Designing a minibinder against an AraC family regulator

The target was an AraC family transcriptional regulator from Marinobacter sp. NP-4(2019), possibly a single domain of it: MLSGRGIQRRKLERACRLETGLSPGQLSRILRVKMARGMLRNRPDLSLSHIAQACDYFDHPHFVREFSRVTHQTPGQYRARKLSQIYKSP

The starting design was an 89-residue minibinder: SPVLLMRFIKRQVRQTVKLLRQAVRYLEREIRERGPGKAPKLERTRREYRQFKAIADRMEAMLRNGASASALRAALRRDIPVFLRWLRS

This is the structural model for those sequences.
Amino acid sequence: MLSGRGIQRRKLERACRLETGLSPGQLSRILRVKMARGMLRNRPDLSLSHIAQACDYFDHPHFVREFSRVTHQTPGQYRARKLSQIYKSP
Amino acid sequence: SPVLLMRFIKRQVRQTVKLLRQAVRYLEREIRERGPGKAPKLERTRREYRQFKAIADRMEAMLRNGASASALRAALRRDIPVFLRWLRS
């Protein structure tokens, strides 16, 4: 009975995700990374630990792990690349 | 079951609204910190703020007014891709 109800719930959740593209948890993770990218660009004076805290990451390693999963680079690499782009501006 | 489907869809809409409101607060802070100006990036941020606020307001109104499961799903299908595109930009 409870097992059957749990399977039905999971099927409905999967169907909703397929129709809308991503789960709310996945969207929340991506939103945190977008906010972090903004801070890395606009506040290069802030430490990575400060940015992690401001974007509601548990700690610095959690920030690095989730940021890297989404962007395929570390927060430090991203910030360094953006500074390089400033120097290359015509 | 129609009851279970409606409950899950309403939950998804409420969670989407929470994320949109978080994005709206972030965009509002960005606008405030930059002050007045006409820079293209700032104008884009203002448009995004207005757009996501309007979406969140509309979805909350639909929940309050007892919108059908079909209408709620249509709103999610229409608006989540817009939000996802912004998230990825």

The site was largely helical. It had a hydrophobic stretch (target P24, L27, I30, L31 and M35) bordered by charged residues, including target E19, K34, R37 and D56. The binder met it with helices 1 and 3 and its C-terminal residue.

All structures and outcomes here came from computational prediction, and none was measured in an assay. Each step was compared with the baseline, the best design up to that point. Residues belong to the binder unless marked as the target's.

Step 1. Together, Y26R and W86Y were predicted to decrease affinity sharply. Y26 in helix 1 had rested on target M35, while W86 in helix 3 had covered target L31 and K34. The variant could not be placed reliably. Disturbing both aromatic contacts may have been costly, but their effects could not be separated.

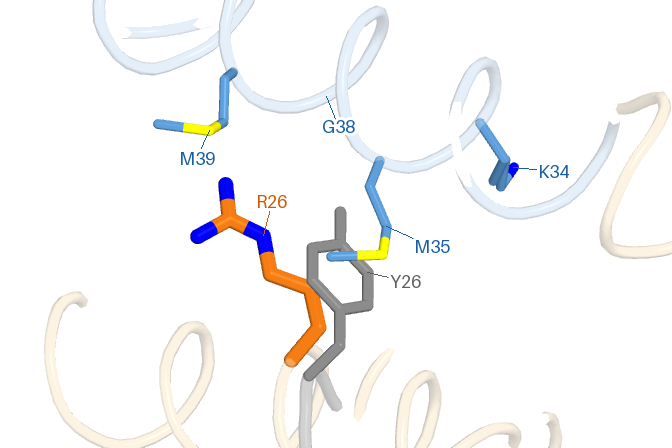
Y26R beside target K34, M35, G38 and M39, with the old side chain in gray, the new one in orange and target residues in blue. Dashes in these pictures mark polar contacts in a single prediction; a bond that most other predictions lack is treated as absent in the text.

Step 2. With F8Y and L87Y, the predicted binding outlook was strongly negative. F8 had lain against target R9 and L12, and L87 against target I30 and L31. No trustworthy complex emerged, so a poor fit of the bulkier, more polar tyrosines was only a possible explanation.

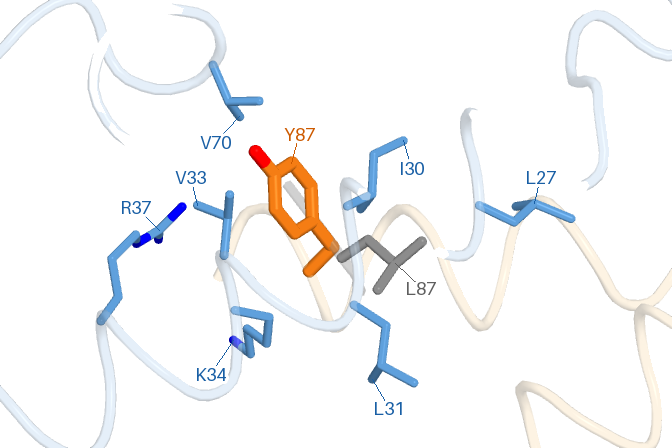
L87Y near target I30, L31, K34 and R37.

Step 3. For the Q22D and R73Q variant, modelled affinity held about steady. Q22 had touched target L31, whereas D22 put a negative charge near target D56. Neither residue at position 73 made a lasting contact. New contacts from Y26 to target C55 and from W86 to target M35 may have offset the repulsion. The baseline was kept.

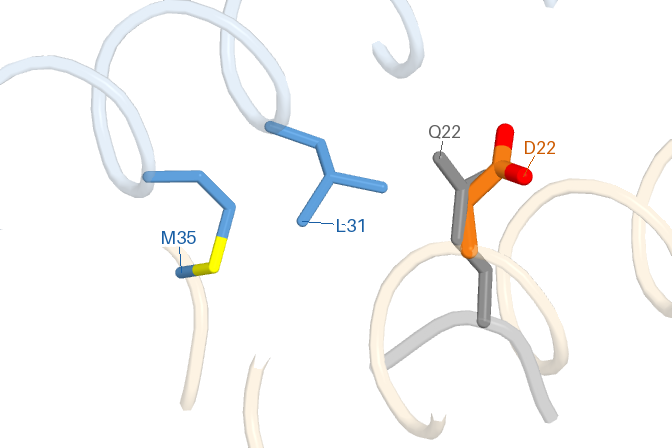
Q22D beside target L31 and M35.

Step 4. The verdict on L4F, Y26L, I80L and L84D was a predicted loss. F4 gained packing on target R5 and Q8, and position 80 moved from target T20 to L22. However, L26 lost the contact with target M35, D84 brought a charge against hydrophobic target L22 and L27, and S89 lost a hydrogen bond to target K34. These costs plausibly outweighed the added packing.

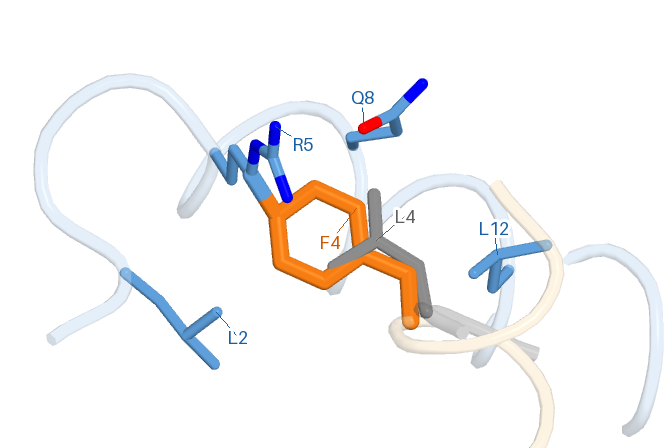
L4F near target L2, R5, Q8 and L12.

Step 5. The computed effect of M6A and T16V was favorable for binding, and both entered the baseline. Neither helix 1 position touched the target consistently, before or after, so the contacts did not explain the gain.

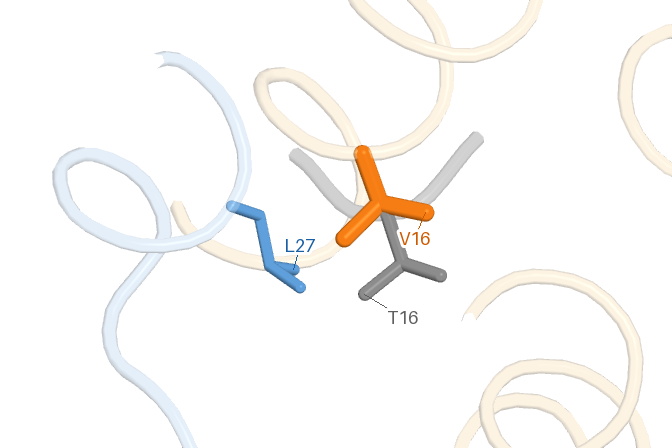
T16V near target L27.

Step 6. Introducing R77K and S89Y greatly decreased predicted affinity. R77 had formed a salt bridge with target E19, which the shorter lysine only grazed. The terminal S89 had hydrogen-bonded to target K34 and R37, but tyrosine kept only the backbone bond to K34. F8 also left target L12. Weakened polar anchoring at both edges of the site was a likely cause.

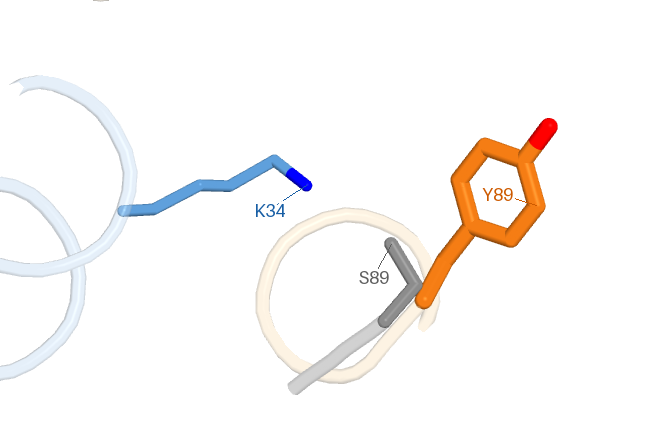
S89Y beside target K34.

Step 7. The outlook for Q12T was neutral in the prediction, and the baseline stood. Q12 had packed against target C16 and hydrogen-bonded to its backbone, while the shorter threonine merely brushed that area. The bond apparently contributed little.

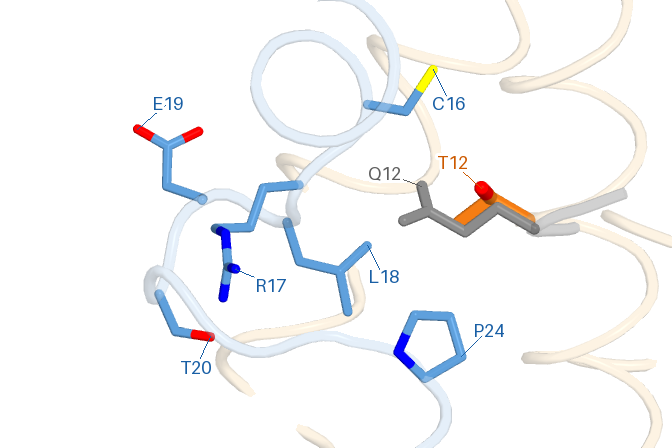
Q12T near target C16, L18 and P24.

Step 8. For the variant with L5Y, Y26M, E33N and L87I, computed affinity declined steeply. Y5 and I87 kept the old packing partners, and M26 reached target M39 as well as M35. But N33 gave up the salt bridge to target R43, and E30 lost its hydrogen bond to target N42. Retained packing seemed unable to make up for these polar losses, although no substitution could be singled out.

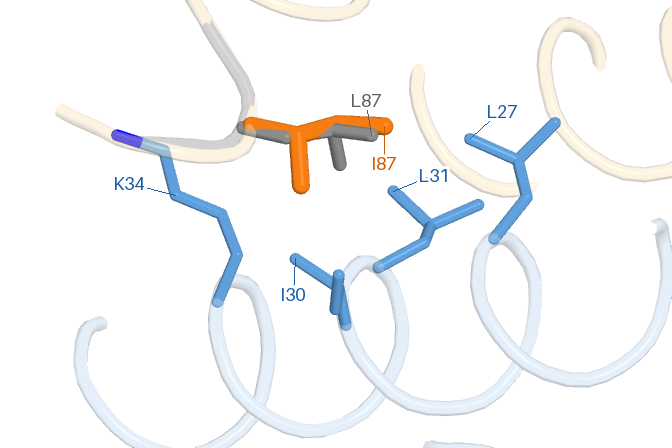
L87I among target L27, I30, L31 and K34.

Step 9. L5I, V16I, R73A and L87E together gave a large predicted loss. The binder shifted: I5 met target A15 instead of L12, and I16 reached target L27 and L31, while Q15, L19 and Q22 lost contacts along the hydrophobic stretch. A73 could not keep the salt bridge that R73 made with target E19 in this baseline. E87 gained a backbone bond to target R37 but left target L31 and set a charge against target I30, probably a poor match.

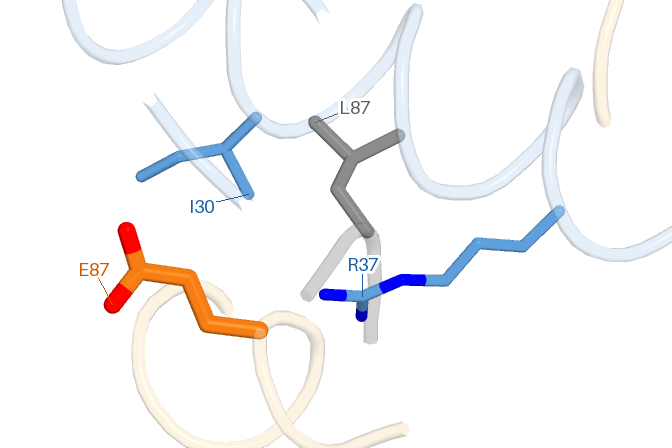
L87E near target I30 and R37, with the old binder laid onto the new pose.

Step 10. The modelled effect of Q15A, Q22R, I80V and L87A was favorable, and all four were carried forward. Q22 had touched target L31 and hydrogen-bonded to target D56. R22 lay across target L31 and M35, bonded to the backbone of target A54 and formed a salt bridge with D56. Arginine suited this spot, having a long nonpolar stem and a positive tip.

A15 still touched target P24, and position 80 moved from target T20 to L27. A87 made only slight contact, while L84 and R88 now packed on target I30. The smaller side chains may have let helix 3 settle differently, but the credit belonged to the set.

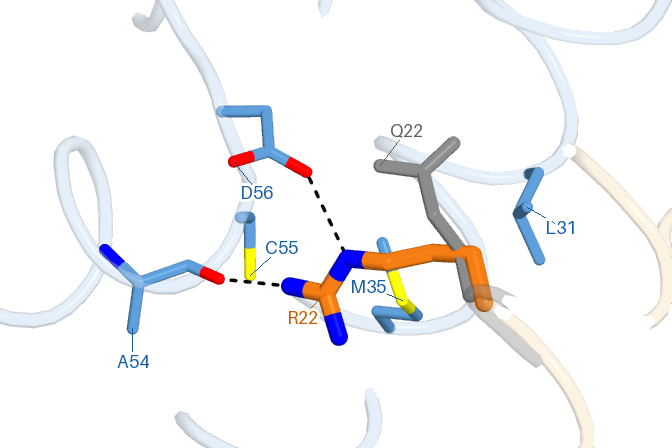
Q22R among target L31, M35, A54, C55 and D56.

Step 11. The pair V16F and Y26M was predicted to decrease affinity. Like valine, F16 only skimmed target L27, and M26 stayed on target M35. Nearby, though, R22 lost its contacts with target M35 and A54, and E30 its bond to target N42. The tyrosine may have helped position these neighbors, although F16 could also have disturbed them.

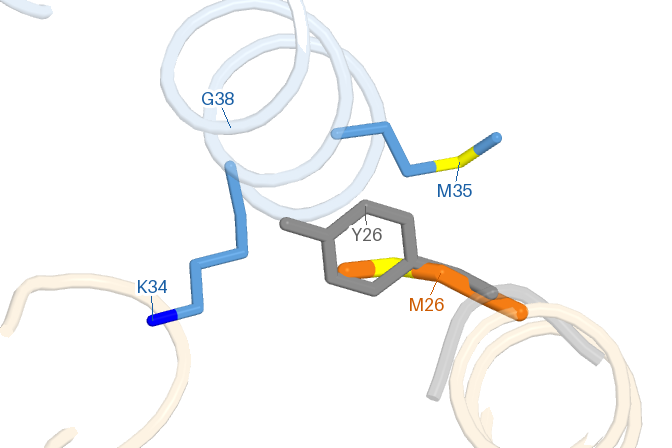
Y26M beside target K34, M35 and G38.

Step 12. For L84R alone, the computed outlook was strongly negative. Leucine had packed on target L22 and I30. Arginine kept L22 and bonded to the backbone of target G21, but left I30. The binder shifted, separating V80 from target L27 and R22 from target A54. Together with the aspartate in step 4, this suggested that position 84 needed a hydrophobic side chain.

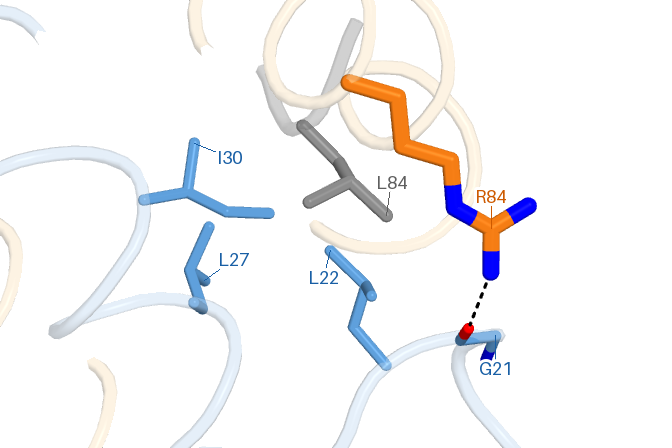
L84R near target G21, L22, L27 and I30.

Step 13. With L4I, F8V, A15P and V80G, predicted affinity fell sharply. L4 had made no regular contact, but F8 had rested on target E13 and C16, A15 on target P24, and V80 on target L27. The variant had no dependable placement. Valine and glycine removed packing surface, and proline and glycine tend to destabilize helices, so several causes were plausible.

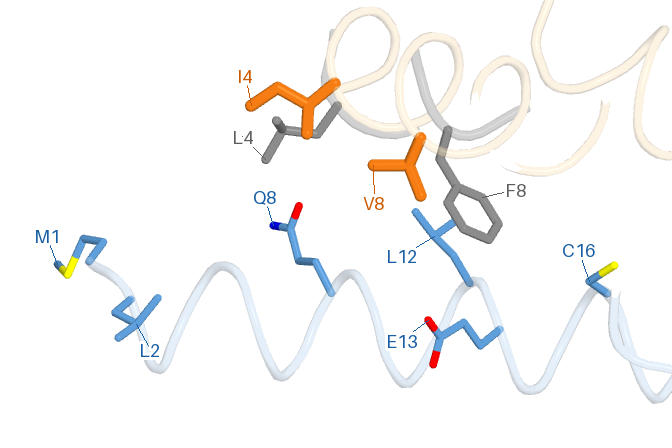
F8V and L4I near target Q8, L12, E13 and C16.

Step 14. The verdict on A87K was a large modelled loss. Alanine had sat in light contact with target I30, K34 and R37, and the lysine variant yielded no reliable complex. A long, positive side chain probably crowded this spot and was repelled by its basic residues.

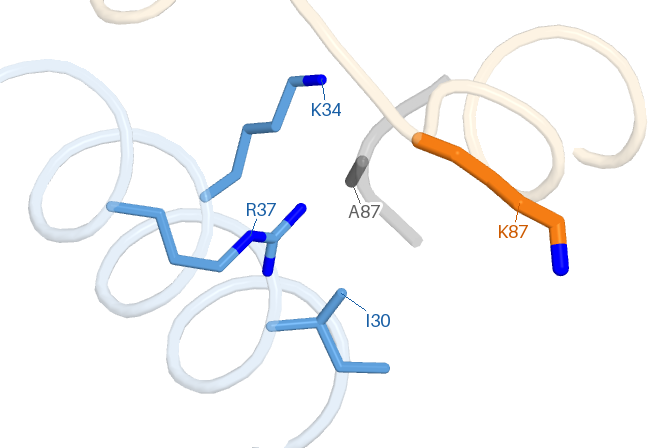
A87K near target I30, K34 and R37, with the variant laid onto the earlier design's pose.

Step 15. The predicted effect of L19Y was highly unfavorable. Leucine had nestled among target P24, L27, S28 and L31, and tyrosine kept all but P24. F83 gained target L27, but V80, L84 and R22 lost their contacts with target L27, I30 and A54, respectively. The larger ring appeared to wedge other parts of the interface apart.

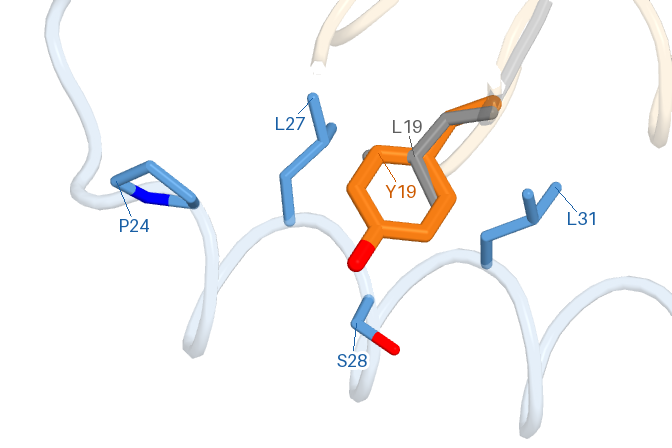
L19Y among target P24, L27, S28 and L31.

Step 16. Within helix 1, R29Q was predicted to increase affinity, and it joined the baseline. Neither side chain held a contact with the target. Removing a positive charge near target R43 might have eased repulsion, but the contacts offered no direct explanation.

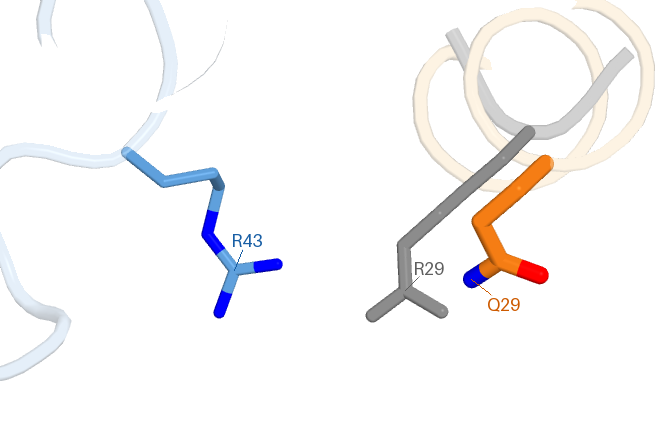
R29Q near target R43.

Step 17. The computed outlook for S89W was strongly negative. Serine had bonded through its backbone to target K34 and R37, and through its side chain to K34. With tryptophan, the binder could not be positioned with confidence. As with the tyrosine in step 6, a bulky ring seemed ill suited to this polar terminal site.

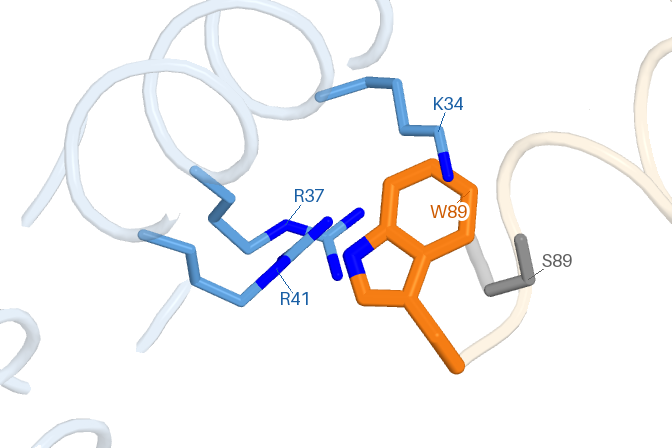
S89W near target K34, R37 and R41, with the variant laid onto the earlier design's pose.

The best design came from step 16 and carried M6A, Q15A, T16V, Q22R, R29Q, I80V and L87A. It was predicted to bind far better than the start, with a confidently modelled interface: SPVLLARFIKRQVRAVVKLLRRAVRYLEQEIRERGPGKAPKLERTRREYRQFKAIADRMEAMLRNGASASALRAALRRDVPVFLRWARS

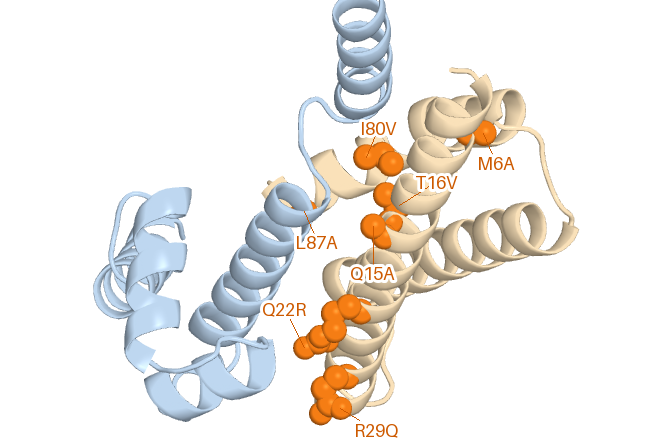
The final complex, with the target in pale blue, the binder in pale orange and side chains that differ from the start as orange spheres.

For this target, the predictions favored covering the hydrophobic stretch with well-fitted nonpolar side chains: leucine at 19 against target L27 and L31, leucine at 84 against target L22 and I30, and valine at 80. Aromatic Y26, F83 and W86 completed the cover over target M35 and L31. Every variant that replaced Y26 fared worse, though none changed it alone.

Around that core, they favored complementary polar residues: arginine at 22 for target D56, arginines at 73 and 77 near target E19, and glutamates at 30 and 33 for target N42 and R43. The best design also kept positions 15, 87 and 89 small, with serine at 89 bonding to target K34 and R37.

The clearest things to avoid, each predicted from a single substitution, were a large ring at 19 or 89 and a long, positive side chain at 84 or 87.